A tyrosine is the lone aromatic residue in a helical patch of the flagellar secretion chaperone FliS from a Gammaproteobacteria bacterium, where aliphatic side chains lie among acidic ones and asparagines. This patch was the target of a 122-residue nanobody. Every structure and binding effect described here was predicted by computation, not measured.

Target sequence: MNMTAATVAIDEYRSSGVLGDVERSDAHGLVNLLFKGAIDHMLAANGYIERKQKQEKAVRITKAIAILDGLRSSLNIVDGGEIAQNLDDLYDYMQRRLVVANADDDASIINEVMGLLREIQEAWNTMPYEARI

Starting nanobody: QVQLQESGGGLVQAGGSLRLSCAVSGSILSLKNIGWYRQAPGKQREFVASIDVLLSTKYRDSVKGRFTISRDNAKNTVYLQMNSLKPEDTAVYYCNAEPLSPAEGEPGEDYWGQGTQVTVSS

In silico complex, binder last:
């Protein structure tokens, strides 16, 4: 797993004050923190859409997009086969949808992206450790 | 809104093969699940196969080992490869898709194609 982009996304997540002292996490745990962070930013963005706070919404959507970029960078596309390529396609789609949600102030698109991410999170957490890449 | 267009049906002799296609208008990546149902005359529509957004597949027991579902994200298309066809497989085959419903507030009606006839002669 390439941890460079995940490290950058973890630093952005930490700057929001969501985590205290981070335990030495394995890659599985770090990816789970990225899922949670992205979902939390998208939930916050929906709240800002409701309150018509465009600048605060844009900041949160931008942070969610950065976390998705970290998740994409962690994929072993060369050796991960069809599943890794499908995940990259999904993360790319989510990022493109979030750009539209930001431009249109459209919470329904954010809900679509959160739903996709929750599906991926569920599969990640039910996968045997030996199969996780 | 999503539209589904089936193709690839036809007449084939028992033991033969057909490949059905379901073209998705819009992005296939917006669909939680997509697959195939079939309906023979006088019978209820029955599940055949599905593939979800994470590539997990499900099959009706009677088609396992003979049918293979797959998807191509770049072409927004799902395929059903049907091998070792039997007269009992004769039906109209419908593409079905479940949209993603990330929250209880999303309207979540399935999408259906118009169907394609598969006829397996003995």

Numbering runs sequentially along each chain and follows no antibody scheme. Initially, the binder's CDR1 lay against target Asp89, Leu90 and Tyr93, with binder Lys32 salt-bridged to target Glu119. CDR2 covered target Glu82, Asn86, Leu90, Leu116 and Ile120, while CDR3 also reached Leu116. Binder Asn73, in the framework, hydrogen-bonded to target Asn86 and Asp89. Each mutant was built from, and compared with, the best design so far, called the incumbent.

Once p.Leu55Gly was introduced, the nanobody became a far weaker predicted binder. In CDR2, Leu55 had rested on target Glu82 and Asn86, but the mutant could not be placed reliably. Glycine removes the side chain and loosens the backbone, either of which may have unsettled the loop.

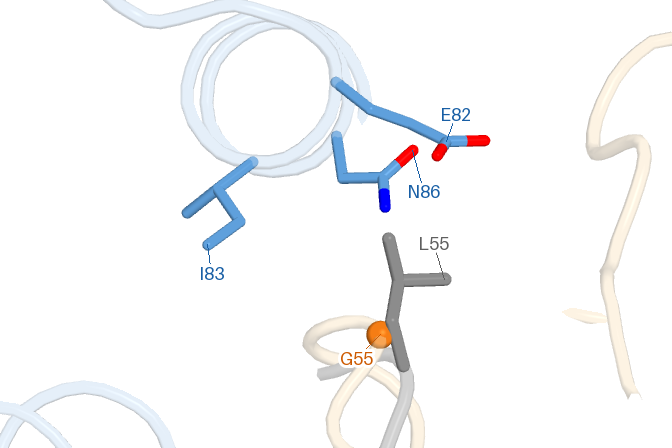
The p.Leu55Gly replacement, with the old side chain in gray, the new residue in orange, and target Glu82, Ile83 and Asn86 in blue. Each close-up shows one of several predicted models, with close polar atoms joined by dashes; the text follows the consensus of the predictions, so the two can differ.

The p.Pro102Tyr mutant was expected to bind about as well as the incumbent. In CDR3, Pro102 had made no consistent contact, whereas tyrosine lay against target Asn111, Glu112 and Gly115. The added contact brought no evident benefit, and the replacement was not kept.

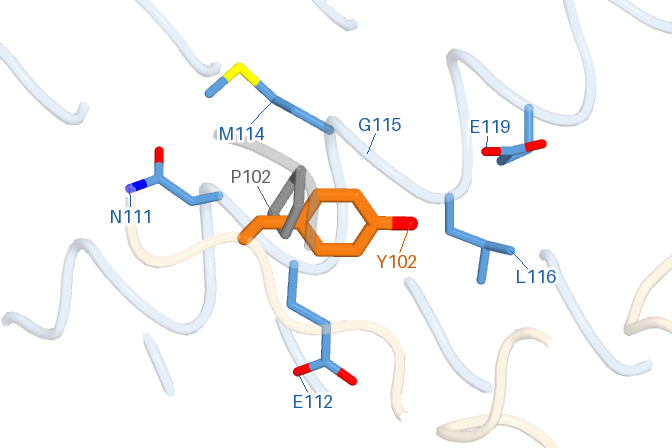
The p.Pro102Tyr replacement beside target Asn111, Glu112 and Gly115.

With p.Ser27Ile, the nanobody was predicted to bind far less avidly. In CDR1, Ser27 had sat against target Tyr93, and the mutant had no dependable binding geometry. Although an aromatic ring can welcome hydrocarbon, the beta-branched isoleucine may have fitted this space poorly.

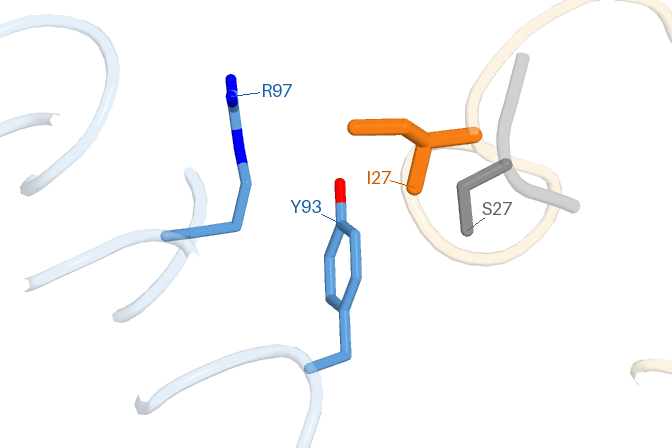
The p.Ser27Ile replacement, overlaid on the earlier pose, near target Tyr93 and Arg97.

The call for p.Leu55His + p.Leu100Asn was that predicted binding fell sharply. Binder Leu55 had touched target Glu82 and Asn86, and Leu100 in CDR3 had touched target Leu116. With both leucines made polar, no convincing complex emerged, and the loss could not be assigned to either alone.

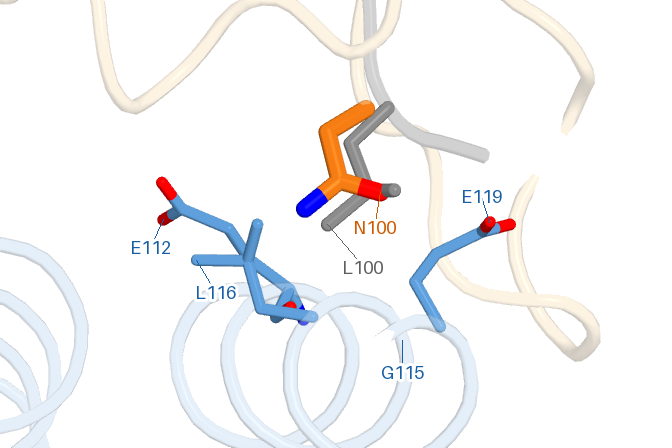
The p.Leu100Asn replacement, overlaid on the earlier pose, near target Glu112 and Leu116.

For p.Leu54Phe, the computed verdict was a greatly impaired binder. In CDR2, Leu54 had nestled against target Ile120, but the mutant's placement was uncertain. Phenylalanine preserves hydrophobicity, so the size or flat shape of its ring was the likelier difficulty.

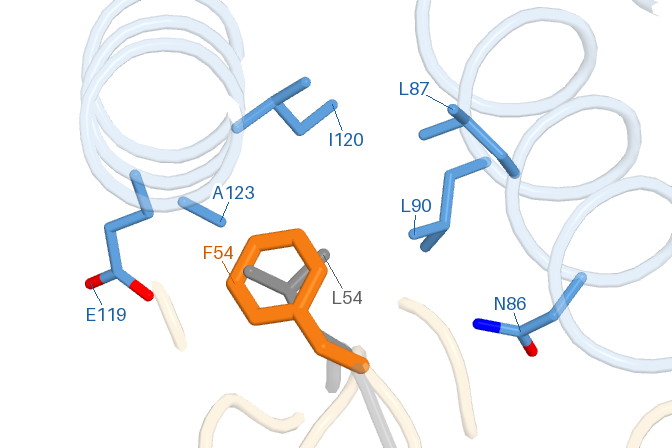
The p.Leu54Phe replacement among target Leu87, Leu90, Ile120 and Ala123.

Once p.Val53Pro + p.Leu54Phe was introduced, modelled binding became far weaker. In CDR2, Val53 had touched target Leu90 and Leu116 while its backbone hydrogen-bonded to target Asn86; the mutant lacked a trustworthy pose. Proline constrains the backbone and has no amide hydrogen, but p.Leu54Phe alone had already caused a large loss, obscuring any further harm.

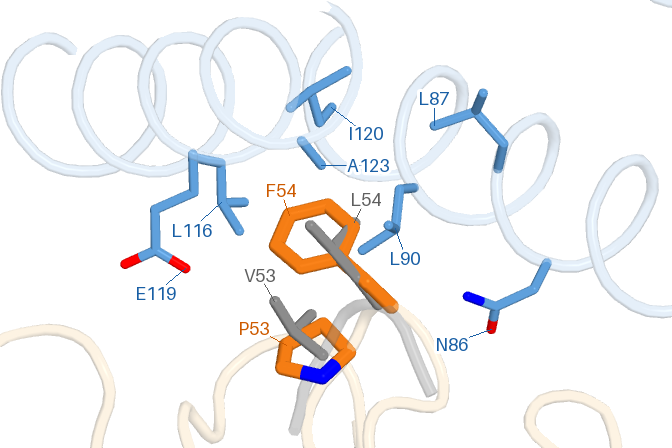
The p.Val53Pro + p.Leu54Phe replacements near target Asn86, Leu90, Leu116 and Ile120.

The p.Val53Asn mutant was expected to bind far less tightly than the incumbent. It could not be positioned with confidence. Valine had offered hydrocarbon to target Leu90 and Leu116, and an amide there would probably shed water without finding hydrogen-bond partners on those side chains.

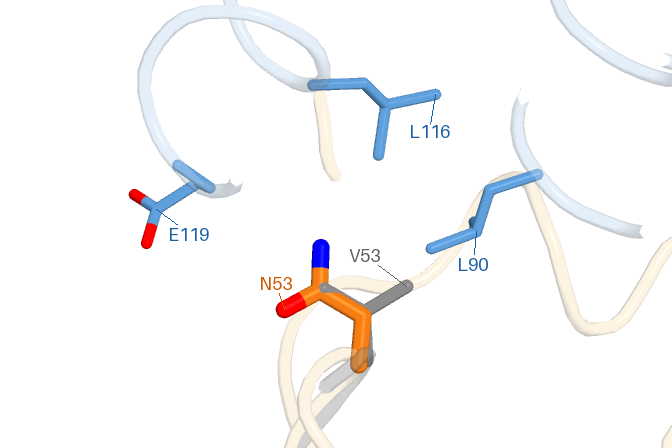
The p.Val53Asn replacement, overlaid on the earlier pose, near target Leu90, Leu116 and Glu119.

With p.Leu54Tyr, the nanobody was predicted to bind much less avidly. The leucine's contact with target Ile120 gave way to an unresolved interface. Phenylalanine and tyrosine had now fared alike, suggesting that this spot accommodated an aromatic ring poorly, with or without a hydroxyl.

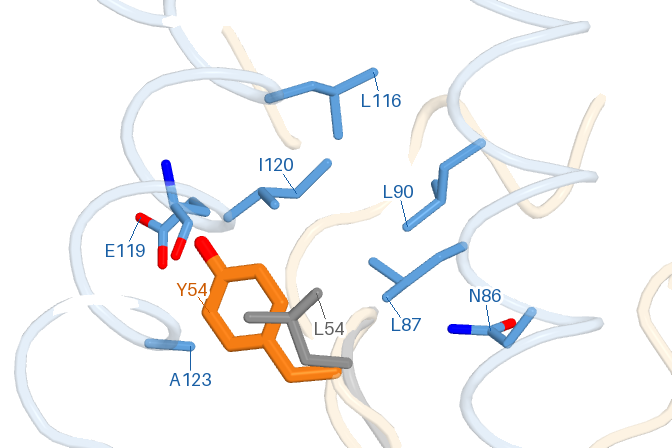
The p.Leu54Tyr replacement, overlaid on the earlier pose, near target Leu87, Ile120 and Ala123.

For p.Leu55Phe + p.Pro102Glu, the call was a steep fall in computed binding. Binder Leu55 had lain against target Glu82 and Asn86, binder Pro102 had lacked a regular partner, and the mutant found no settled orientation. A bulkier ring or an extra negative charge near this acidic surface could have been responsible.

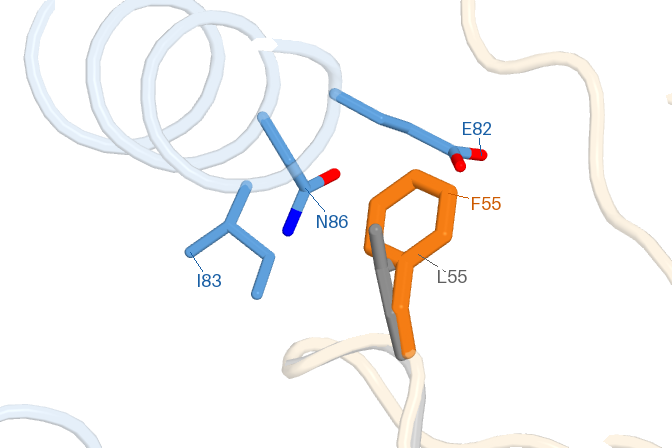
The p.Leu55Phe replacement, overlaid on the earlier pose, near target Glu82, Ile83 and Asn86.

The predicted verdict on p.Ser27Lys + p.Val53Gln was a severely impaired binder. Serine had met target Tyr93, and valine target Asn86, Leu90 and Leu116, but the new contacts could not be established. Glutamine may have repeated the mismatch of an amide against leucines, although the long lysine could also have contributed.

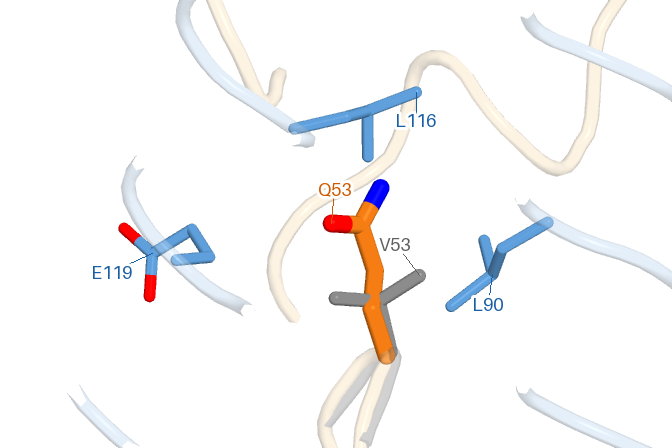
The p.Val53Gln replacement, overlaid on the earlier pose, near target Leu90, Leu116 and Glu119.

Once p.Leu100Phe + p.Asp110Gln was introduced, the nanobody became a tighter predicted binder and the new incumbent. Where leucine had reached only target Leu116, phenylalanine spread across Gly115, Leu116 and Glu119. Glycine leaves room on a helix surface, which may have suited the ring. Binder position 110, also in CDR3, made no lasting contact before or after, though losing its charge might have eased repulsion from the acidic site. Their contributions were not separated, and both replacements were carried forward.

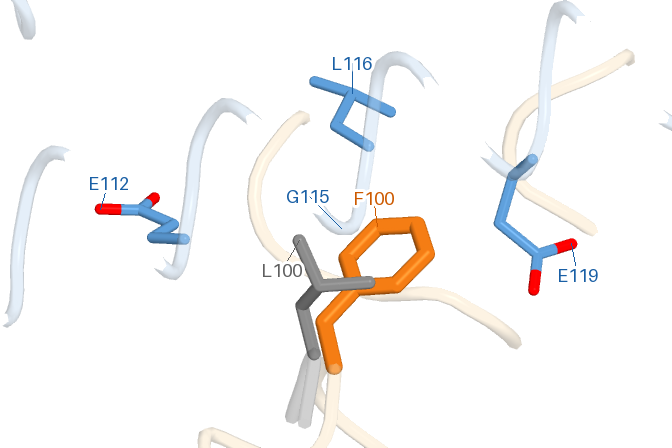
The p.Leu100Phe replacement beside target Gly115, Leu116 and Glu119.

The p.Pro99Leu + p.Phe100Tyr mutant was expected to bind far less tightly than the incumbent. Tyrosine retained the contacts with target Gly115, Leu116 and Glu119, and binder position 99 remained without a steady partner. Binder Lys32 gained packing against target Glu119, while binder Asn73 lost its hydrogen bond to target Asp89. These shifts hardly explained so large a loss; the added hydroxyl or a CDR3 loosened by losing proline may have mattered.

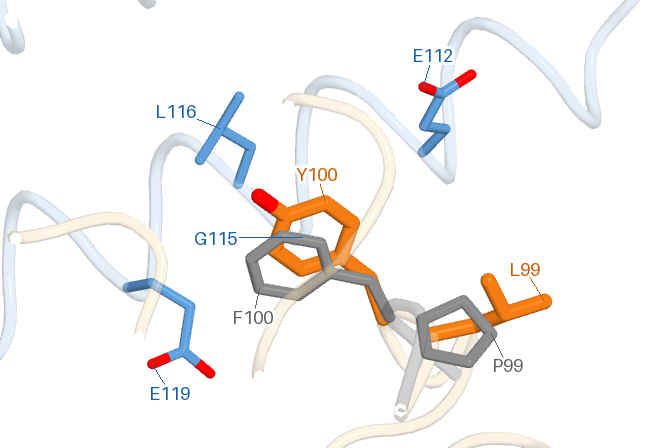
The p.Pro99Leu + p.Phe100Tyr replacements near target Gly115, Leu116 and Glu119.

With p.Ser27Tyr + p.Pro102Tyr, the nanobody was modelled as binding far less avidly. Serine had adjoined target Tyr93 and proline had grazed target Asn111, but no reliable complex remained. Because p.Pro102Tyr had been tolerated in the starting design, suspicion fell on the bulky ring at binder position 27.

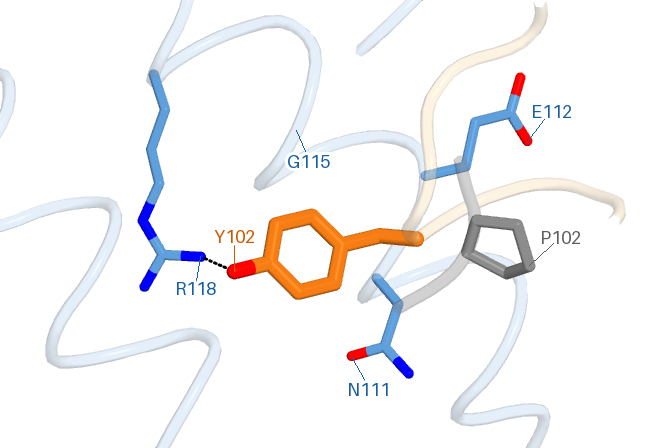
The p.Pro102Tyr replacement near target Asn111, Glu112, Gly115 and Arg118.

The call for p.Leu29Ile + p.Leu54Tyr was that predicted binding dropped steeply. In CDR1, Leu29 had lain across target Asp89, Leu90 and Tyr93, while binder Leu54 had met target Glu119 and Ile120. The mutant's interface could not be defined. Tyrosine at position 54 had been very damaging by itself and could account for the result, so little was learned about the isoleucine.

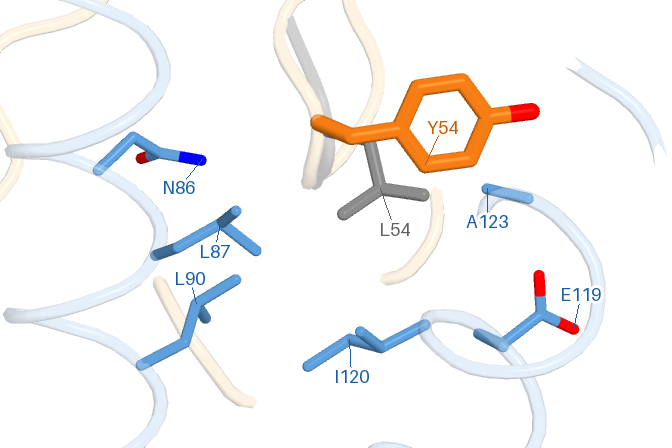
The p.Leu54Tyr replacement, overlaid on the earlier pose, near target Leu87, Glu119, Ile120 and Ala123.

For p.Leu55Asn + p.Phe100Gln, the computed verdict was an impaired binder. In the incumbent, binder Leu55 covered target Glu82, Ile83 and Asn86, whereas asparagine merely brushed Asn86. Glutamine kept target Leu116 but relinquished Gly115 and Glu119. A new hydrogen bond from framework Arg71 to target Asn86 apparently did not repay the packing lost in both loops.

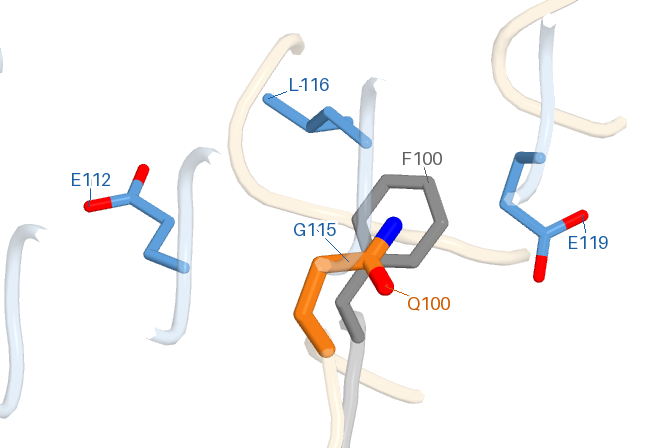
The p.Phe100Gln replacement near target Glu112, Gly115, Leu116 and Glu119.

Once p.Leu29Phe was introduced, the nanobody became a tighter predicted binder, and this mutant took over as the incumbent. Phenylalanine met the same target residues as leucine had: Asp89, Leu90 and Tyr93. Its broader ring may have fitted the leucine and tyrosine more snugly, outweighing the loss of the hydrogen bond from binder Asn73 to target Asp89. Because the replacement was made alone, the gain could be credited to it.

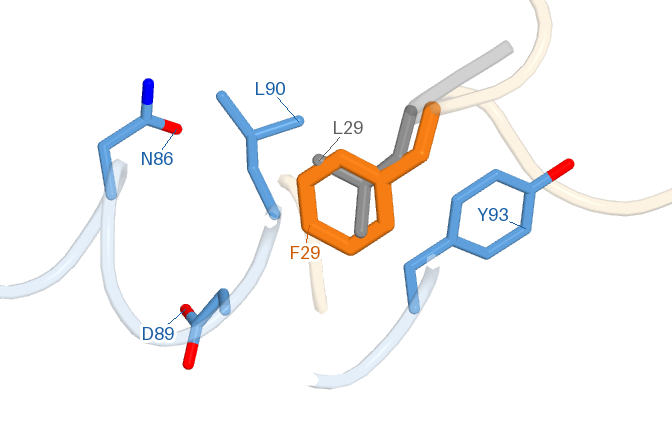
The p.Leu29Phe replacement beside target Asn86, Asp89, Leu90 and Tyr93.

The p.Ser27Asn + p.Phe100Asn mutant was expected to bind more tightly than the incumbent, and both replacements were kept. Binder Asn27 stayed against target Tyr93. Binder Asn100 gave up the ring's contacts with target Gly115 and Glu119, but still touched Glu112 and Leu116 and added a hydrogen bond to Glu112. Elsewhere, binder Leu55 picked up packing against target Ile83, binder Lys32 lost its salt bridge to target Glu119, and binder Val53 parted from target Leu116. An amide is a good hydrogen-bond donor to a carboxylate, which may have helped, though neither replacement was tested alone. The result also hinted that histidine had been the liability in p.Leu55His + p.Leu100Asn, albeit in a different background.

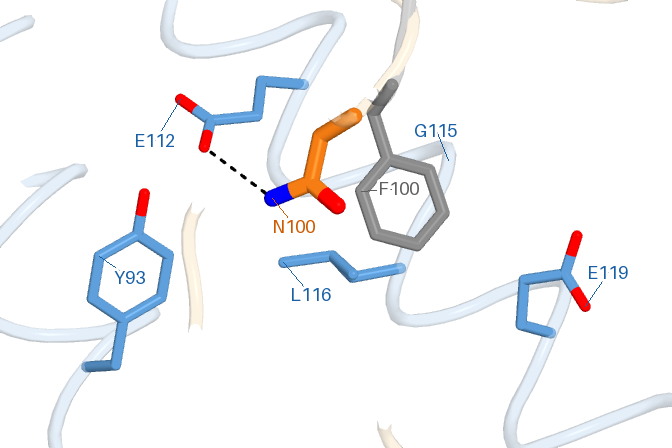
The p.Phe100Asn replacement near target Glu112, Gly115, Leu116 and Glu119.

With p.Ser30Met + p.Ser101Tyr, the nanobody was predicted to bind far less avidly. In CDR1, Ser30 had skimmed target Tyr93 and Glu112, and methionine kept only a faint touch on Tyr93. In CDR3, Ser101 had grazed target Asn111 and Glu112, whereas tyrosine found no regular partner. Binder Asn100 also lost both its hydrogen bond and its packing with target Glu112. One or both of the larger side chains may have displaced that interaction while offering nothing in return.

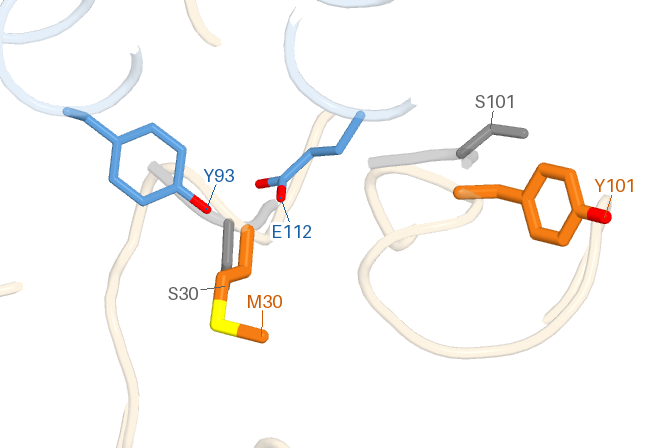
The p.Ser30Met + p.Ser101Tyr replacements near target Tyr93 and Glu112.

The best design overall differed from the starting nanobody by p.Ser27Asn + p.Leu29Phe + p.Leu100Asn + p.Asp110Gln. It was predicted to bind far better than the start, and its interface was modelled with confidence.

Final nanobody: QVQLQESGGGLVQAGGSLRLSCAVSGNIFSLKNIGWYRQAPGKQREFVASIDVLLSTKYRDSVKGRFTISRDNAKNTVYLQMNSLKPEDTAVYYCNAEPNSPAEGEPGEQYWGQGTQVTVSS

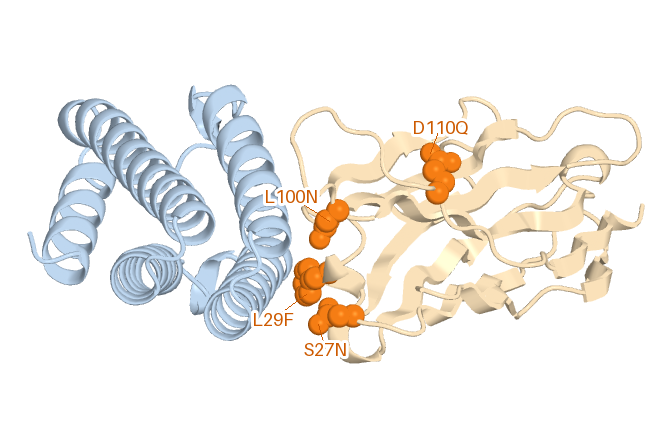
The whole final complex, with the target in pale blue, the binder in pale orange, and the side chains that differ from the start as orange spheres.

Against this site, the predictions favored a closely fitted hydrophobic center with compact polar residues around it. At binder position 29, phenylalanine outdid leucine against target Asp89, Leu90 and Tyr93. CDR2 did best with its original aliphatic side chains: Val53 on target Leu90, Leu54 on target Ile120, and Leu55 on target Glu82, Ile83 and Asn86. Hydrogen bonds to target Asn86 from the backbone of binder Val53 and from framework Asn73 were present at both start and finish, whereas the salt bridge from binder Lys32 appeared dispensable. Binder position 27 suited serine or asparagine beside target Tyr93. Position 100 could take phenylalanine, but the best design used asparagine to touch target Leu116 and hydrogen-bond to Glu112. Binder Gln110 had no demonstrated role of its own.

The predictions argued against aromatic rings at binder position 54, asparagine at 53, glycine at 55 and isoleucine at 27. With less certainty, because the replacements came in pairs, they also disfavored the other changes tried at 53 and 55, long or bulky residues at 27, tyrosine or glutamine at 100, and added bulk at 30 and 101. Extra contact alone, as with tyrosine at 102, did not improve predicted binding; shape and chemistry that matched the neighboring target residues appeared to matter more.